# Designing a minibinder against a Janthinobacterium inclusion body protein

The target is an inclusion body protein from Janthinobacterium, possibly a single domain of it.

Target sequence: MTYEKPWMKLAVHFDADQITNQLDYAFTSCDGSADPRHGPYMGGVHFQQGQHVYLEVNCCGSKAGGFTSFQIVDCCLVSVPQLTQIGPGIPTRYSLPSPFLQSVGATYQFPLDFESHLLPPDPELPELRRVRQEWKHNLDVGQSKGRWELAFIMTVRIIRGEQDLPELRVFSFDPEASVGGRAET

Starting binder: MNFTLEIYFEGDYIYVELTTPKGKPKFTQDLNDDDDDDDDPEKRLRRKLRIAFLMLAVMFRVVARSQR

Modelled complex:
């Protein structure tokens, strides 16, 4: 898949056997560097105005445990606008409901249009099957500066051999996000 | 038609499972996640509870869609 510049890729990772709902995640910009505000205790991602945001979903699981693949059955972003002061002497106000143009108010429902790939085994972990699904669309970051608490929530069906009932898991992560240049602080 | 919602608290974890004729969606939330980037414990708890409520809402949406 060819990304249009300027782009940001959200890569999320989970283990089919993990107990918790927490997704491992990473944001990577088209200049090849990780977002420097992406850290476990700072928690921020900074989007450029007009940036294209792509999504990659990764799952690993035990071959001996029967892990075959996963199916995304629901995926959404929810944004909570934060109070933002645009400049000195200007009253503080909430950001727009969402940083993304495709959102409906404060929510975006991902079209479930993913391309699935079976990855080769990691030489250091040959017992794990790895599946990657790439979203066939992108989000577009708008022009309005602001800050948001984001919640990424994904519901998956985990596929393991023969099952009587679907194994459904809900996974999430909730970074803080901003739009606007660093020179504007 | 029988739907069962189970919510359990153990230490800093919430376990949620919704049992339906079409599946058993579930999640586990760590309310005191060590890799949380908040520096305020009350703000961190609020965020973790908020996302737990959102995940629960999504579980019901998924179930509602599957009932047609």
């Amino acid at each position: 898949m060819t990304y249009e510049k300027p782009w940001m890729k959200l890569a999320v990772h989970f283990d089919a056997d993990q107990i918790t709902n927490q997704l491992d995640y990473a944001f990577t910009s088209c200049d090849g560097s990780a977002d420097p505000r992406h850290g476990p205790y700072m928690g921020g991602v900074h989007f450029q105005q007009g940036q294209h945001v792509y999504l990659e979903v990764n799952c690993c699981g035990s071959k001996a445990g029967g892990f075959t693949s996963f199916q995304i059955v629901d995926c959404c972003l929810v944004s909570v606008p934060q109070l933002t002061q645009i400049g000195p002497g200007i009253p503080t106000r909430y950001s727009l409901p969402s940083p993304f143009l495709q959102s409906v108010g404060a929510t975006y429902q991902f079209p479930l249009d993913f391309e699935s790939h079976l990855l080769p085994p990691d030489p250091e972990l040959p017992e794990l099957r790895r599946v990657r699904q790439e979203w066939k669309h992108n989000l577009d970051v708008g022009q309005s500066k602001g800050r948001w608490e984001l919640a990424f929530i994904m519901t998956v069906r985990i596929i393991r051999g023969e099952q009587d009932l679907p194994e459904l898991r809900v996974f999430s992560f909730d970074p803080e996000a901003s739009v606007g240049g660093r020179a504007e602080t | 038609m029988n739907f069962t919602l189970e919510i359990y608290f153990e230490g800093d974890y919430i376990y949620v499972e919704l049992t339906t004729p079409k599946g058993k969606p579930k999640f586990t939330q760590d309310l005191n996640d060590d890799d949380d980037d908040d520096d305020d414990p009350e703000k961190r708890l609020r965020r973790k509870l908020r996302i737990a409520f959102l995940m629960l809402a999504v579980m019901f949406r998924v179930v509602a869609r599957s009932q047609r």

All structures here are models, and every effect on binding is predicted from them rather than measured.

## The binder's loops

The first design carries Asp12Pro and Asp34Lys, at loop positions that make no lasting contact with the target. Predicted affinity increases greatly, and this becomes the working design. Neither new residue engages the target, and binder Lys48 even loses its salt bridge to target Asp174, so the contacts do not explain the gain. Stiffening a loop or reducing the binder's negative charge might help, but neither mutation is tested alone.

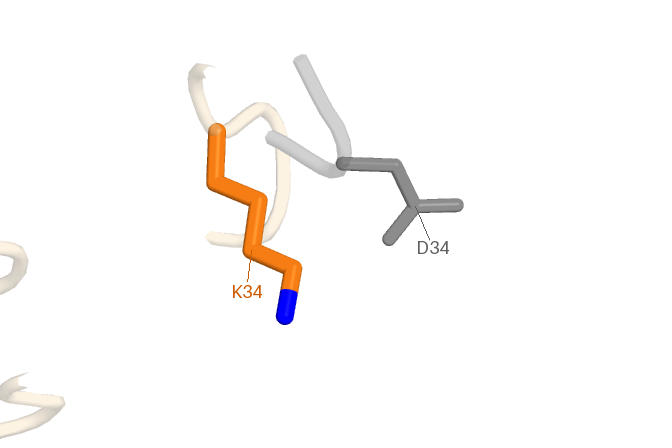
Asp34Lys, with the old binder laid onto the new pose and no target residue near enough to draw; close-ups show old side chains in gray, new ones in orange and target residues in blue. Here and below, any dashes link polar atoms that lie close in one sampled model; the text counts only contacts that most of the models share.

## The third strand and the helix

The next design combines Lys26Phe, Asp35Gly and Met55Ile. Lys26, in the third strand, forms backbone hydrogen bonds with target Leu168 and Val170 and rests against Arg169. Asp35 is a loop residue without steady contacts, while helical Met55 packs against target Asn21, Ile153, Val170 and Ser172. The result is a large predicted loss, with no reliable binding pose. A branched isoleucine may fit poorly where methionine can flex, though the other mutations could also be responsible.

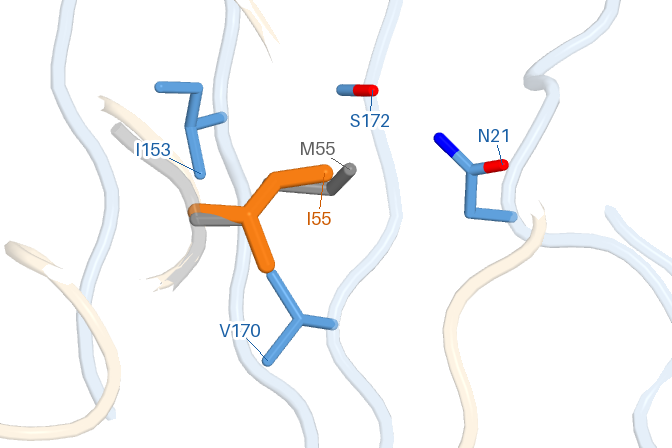
Met55Ile, overlaid on the earlier pose, with target Asn21, Ile153, Val170 and Ser172.

Phe27Asn, Val58Asn and Arg65Phe come together. Phe27 lies against target Val170, and Val58 against Asp74 and Ile153; Arg65 pairs with target Asp74 and hydrogen-bonds to the backbone of Val73. This design ranks far lower, and its position on the target is uncertain. Polar amides replace hydrophobic packing groups and phenylalanine cannot form a salt bridge, so each mutation is a plausible cause.

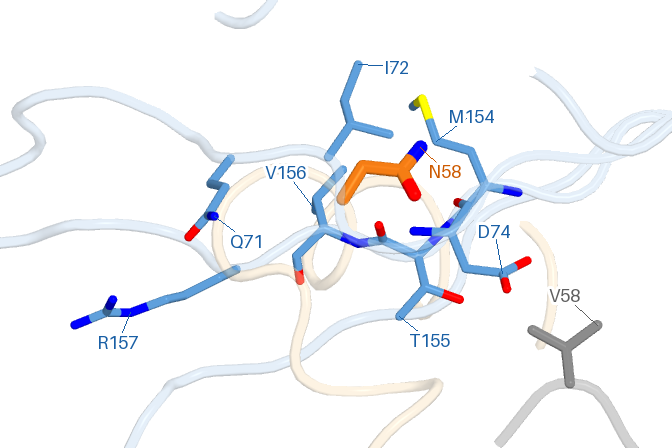
Val58Asn, overlaid on the earlier pose, with target residues including Asp74, Thr155 and Arg157.

Met55Phe changes only the helix residue nestled among target Asn21, Ile153, Val170 and Ser172. Predicted affinity decreases sharply. No convincing complex emerges, which suggests that hydrophobicity is not enough here: a rigid ring probably cannot follow the space that a slender chain occupies.

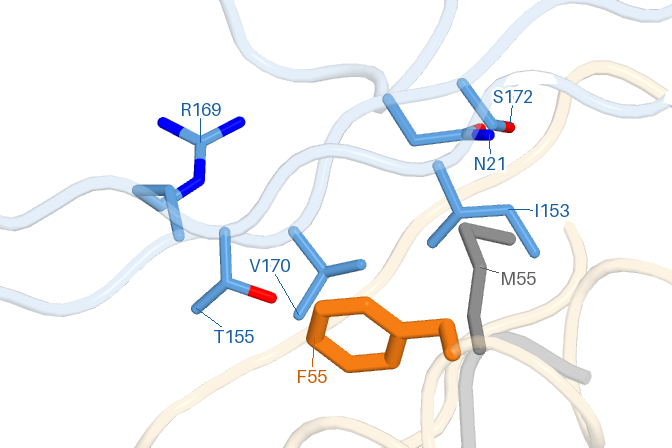
Met55Phe, overlaid on the earlier pose, with target residues including Asn21, Ile153, Val170 and Ser172.

Lys26Asp reverses the charge of the residue that pairs its backbone with target Leu168 and Val170 and leans on Arg169. A large predicted loss follows, again without a dependable pose. Aspartate might seem a good partner for the arginine, but it is a poor strand former and may unsettle the backbone pairing. Its charge could also be unwelcome near target Glu167.

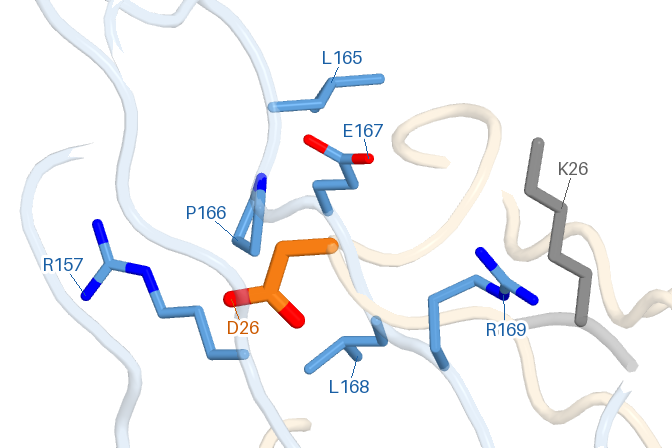
Lys26Asp, overlaid on the earlier pose, with target residues including Glu167, Leu168 and Arg169.

Another design alters the helix with Ile51Trp, Met59Val and Val62Arg. Ile51 packs against target Ala151, Ser172, Phe173 and Asp174, Met59 against Val170, and Val62 against Asp74 and Thr155. It ranks far below the working design and cannot be placed with confidence. Tryptophan and arginine may crowd the interface, and valine may fall short of Val170, but these effects cannot be separated.

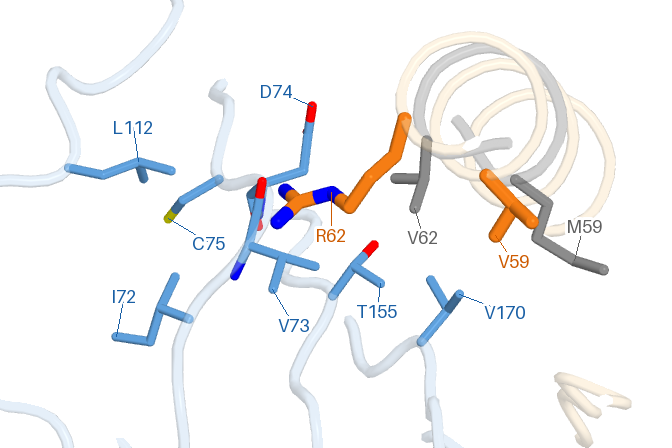
Val62Arg and Met59Val, overlaid on the earlier pose, with target residues including Asp74, Thr155 and Val170.

Lys48Ala is paired with Leu54Ile. Lys48 only grazes target Gln22, whereas Leu54 sits against target Val78 and Ile153. Predicted affinity falls steeply, and the pose becomes unreliable. Isoleucine branches closer to the backbone than leucine and could disturb the packing, although removing the lysine's charge may matter too.

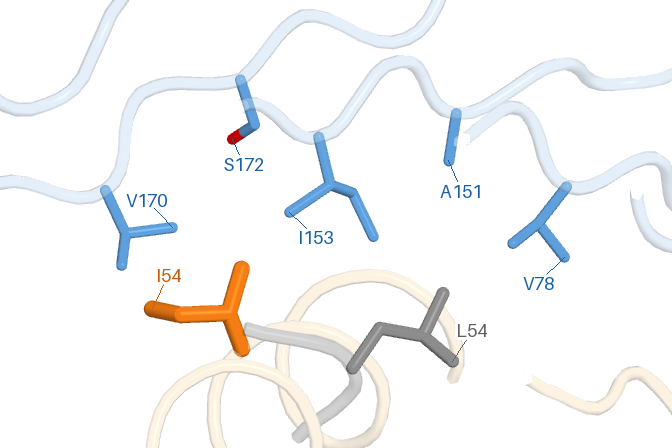
Leu54Ile with target residues including Val78, Ala151 and Ile153.

## The second strand and the start of the helix

Tyr13Lys replaces a ring in the binder's second strand that packs against target Thr20. The predicted loss is large. Lys13 makes no steady contact, and binder Thr28 loses both its packing against target Ile19 and its backbone hydrogen bond with Asn21. The tyrosine therefore seems to help hold the neighboring strand against this target loop.

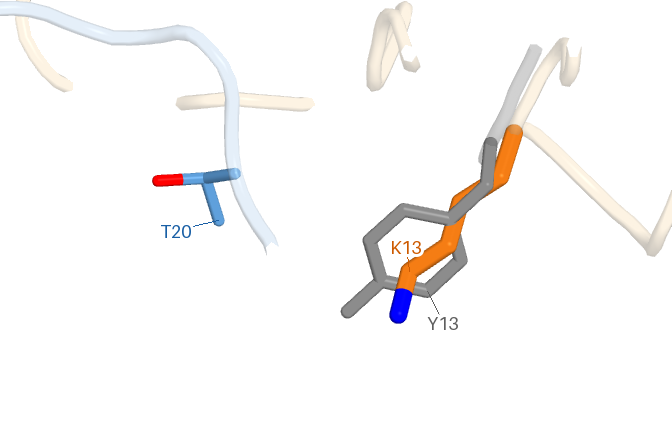
Tyr13Lys with target Thr20.

Arg47Trp changes a helix residue that lies against target Asp174 and forms a salt bridge with it. The design ranks much lower, with no trustworthy pose. A bulky, neutral ring is probably a poor match for the acidic patch formed by target Asp174 and Glu149.

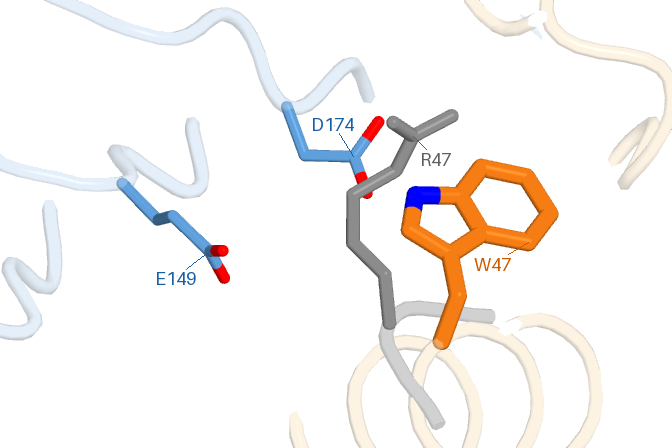
Arg47Trp, overlaid on the earlier pose, with target Glu149 and Asp174.

Arg47His puts a smaller, polar ring in place of the same partner of target Asp174. Here too, predicted affinity decreases greatly and the binding mode is unresolved. Histidine is shorter than arginine and mostly uncharged at neutral pH, so the position appears to need reach, positive charge or both.

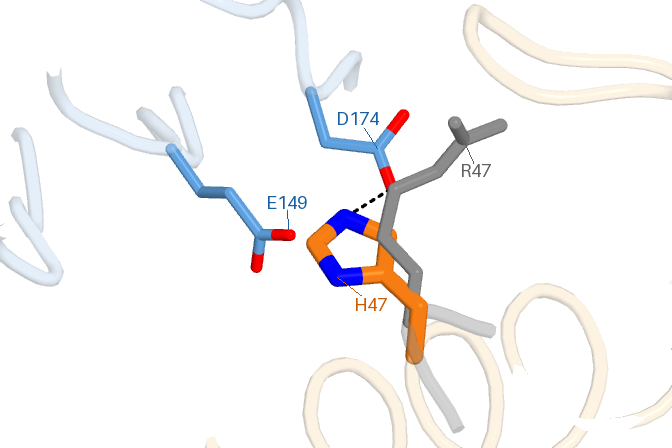
Arg47His with target Glu149 and Asp174.

The following design joins Gly23Phe, Arg47Lys and Met55Gln. Gly23 skims target Pro166, Arg47 bridges to Asp174, and Met55 packs against Asn21, Ile153, Val170 and Ser172. Predicted affinity is essentially unchanged, so the working design stays as it is.

Phe23 now packs against target Pro166 and Leu168. Lys47 lies against target Glu149, while binder Lys48 takes up a salt bridge with Asp174. Gln55 hydrogen-bonds to target Asn21 and Ser172 and still packs against Val170. Lysine preserves a long cationic chain and glutamine a flexible one, which may explain the tolerance, though gains and losses could be cancelling.

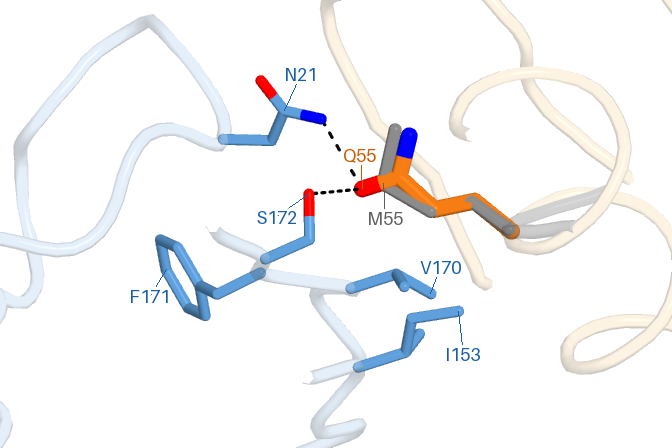
Met55Gln with target residues including Asn21, Val170 and Ser172.

## The strand edges and the far end of the helix

Lys22Gly removes a side chain that brushes target Pro166 from the loop before the third strand. Predicted affinity increases, and the mutation is carried forward. Gly22 has no steady target contact, so the benefit is probably indirect; glycine may let the loop turn with less strain.

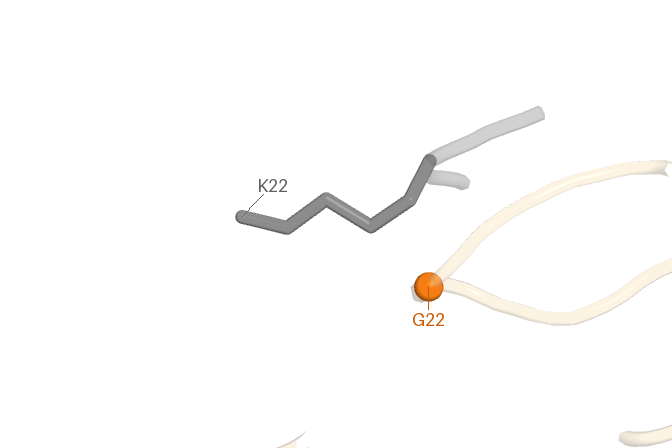
Lys22Gly, with no target residue near enough to draw.

Tyr15Leu accompanies Arg61Phe. Tyr15, in the second strand, makes only glancing contact with target Ile19, while Arg61 forms a salt bridge with Asp74 and a hydrogen bond with Gln109. This design ranks far lower and lacks a credible pose. Phenylalanine may sit badly among these polar groups, or leucine may support the binder's sheet less well than tyrosine.

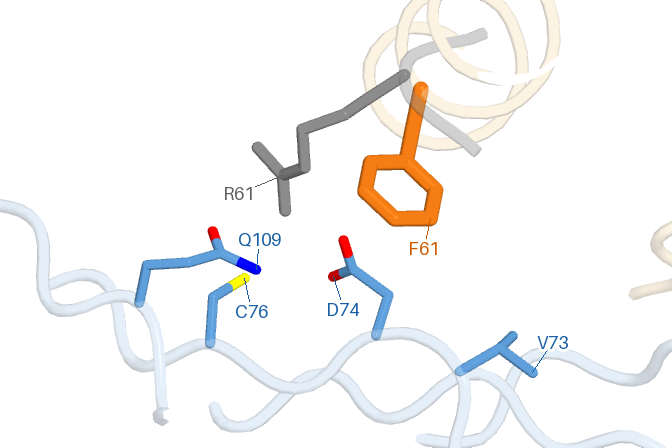
Arg61Phe, overlaid on the earlier pose, with target Val73, Asp74, Cys76 and Gln109.

Lys24Arg, Pro25Ile and Thr28Val all fall in the third strand. Lys24 lightly touches target Leu168, Pro25 packs against it, and Thr28 packs against Ile19 while sharing a backbone hydrogen bond with Asn21. The combination brings a predicted gain and becomes the working design.

Ile25 reaches target Val170 as well as Leu168, and Val28 adds packing against Thr20 while keeping the contacts with Ile19 and Asn21. Arg24 only grazes target Pro166 and Leu168, and binder Arg46 gains a salt bridge with Glu149. Isoleucine and valine favor strands and offer hydrophobic surface, a likely advantage here, but no single mutation can be credited.

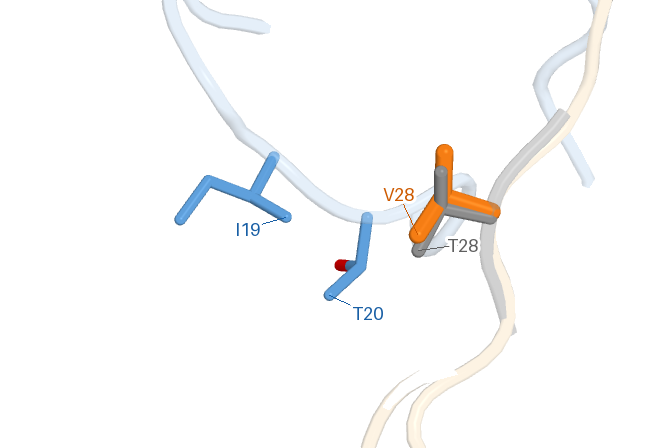
Thr28Val with target Ile19 and Thr20.

Lys26Ser shortens the side chain lying against target Arg169, where the binder's backbone pairs with Leu168 and Val170. The ranking holds about level, and the working design keeps its lysine. Ser26 preserves the backbone hydrogen bonds but gives up the Arg169 contact, while binder Ile25 gains packing against target Thr155. Strand pairing thus seems to matter more than a positive charge, and aspartate may have disrupted something that neutral serine leaves intact.

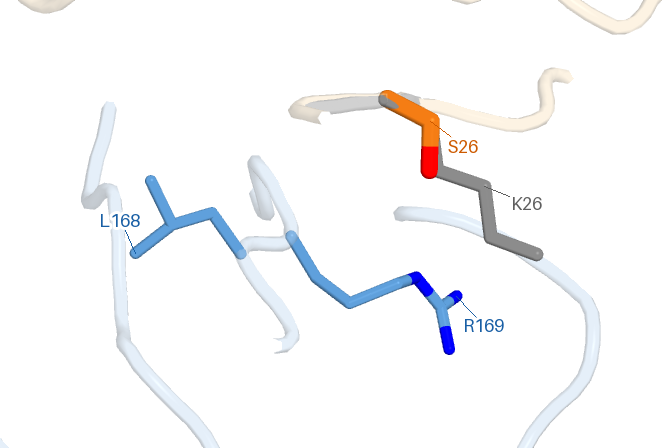
Lys26Ser with target Leu168 and Arg169.

Arg61Gln substitutes a neutral amide for the partner of target Asp74 and Gln109. There is no appreciable predicted change, and the mutation is not adopted. Gln61 retains only a faint contact with Gln109, so this salt bridge appears dispensable, perhaps because binder Arg65 also pairs with Asp74. The earlier loss with Tyr15Leu and Arg61Phe is therefore unlikely to reflect the missing charge alone.

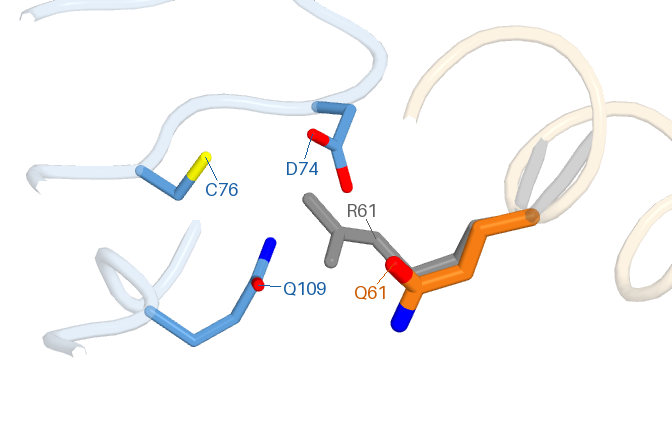
Arg61Gln with target Asp74, Cys76 and Gln109.

## The complete interface

The best design carries Asp12Pro, Lys22Gly, Lys24Arg, Pro25Ile, Thr28Val and Asp34Lys. Its predicted affinity is far higher than that of the starting binder, and its interface is modelled with confidence.

Final binder: MNFTLEIYFEGPYIYVELTTPGGRIKFVQDLNDKDDDDDDPEKRLRRKLRIAFLMLAVMFRVVARSQR

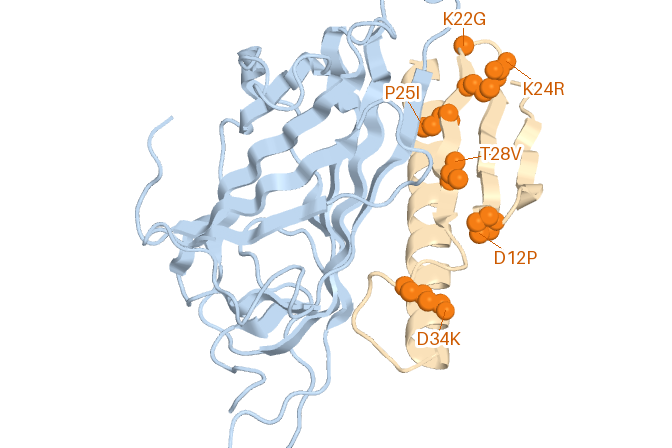
The final complex, with the target in pale blue, the binder in pale orange and side chains that differ from the start as orange spheres.

The predictions favor a binder strand that pairs through its backbone with target Leu168 and Val170 at position 26, and with Asn21 at position 28. Hydrophobic Ile25, Phe27 and Val28 pack along this strand, and Tyr13 supports it beside target Ile19 and Thr20. Position 26 accepts lysine or serine, but aspartate is best avoided.

On the helix, the models favor keeping Ile51, Leu54, Met55, Val58, Met59 and Val62 against the target surface around Val78, Ala151, Ile153, Thr155 and Val170, although most were changed only in combination. Position 55 appears to need a flexible, slender chain, methionine or possibly glutamine, rather than an aromatic ring.

Around this core, basic residues meet the target's acids: binder Lys43 with Glu176, Arg46 and Arg50 with Glu149, Arg47 with Asp174, and Arg61 and Arg65 with Asp74. The predictions favor a long, positive side chain at 47 and disfavor tryptophan or histidine there, whereas 61 tolerates neutral glutamine. Away from the contacts, they favor glycine at 22 and the combination of Pro12 and Lys34, so loops deserve attention even when they do not touch the target.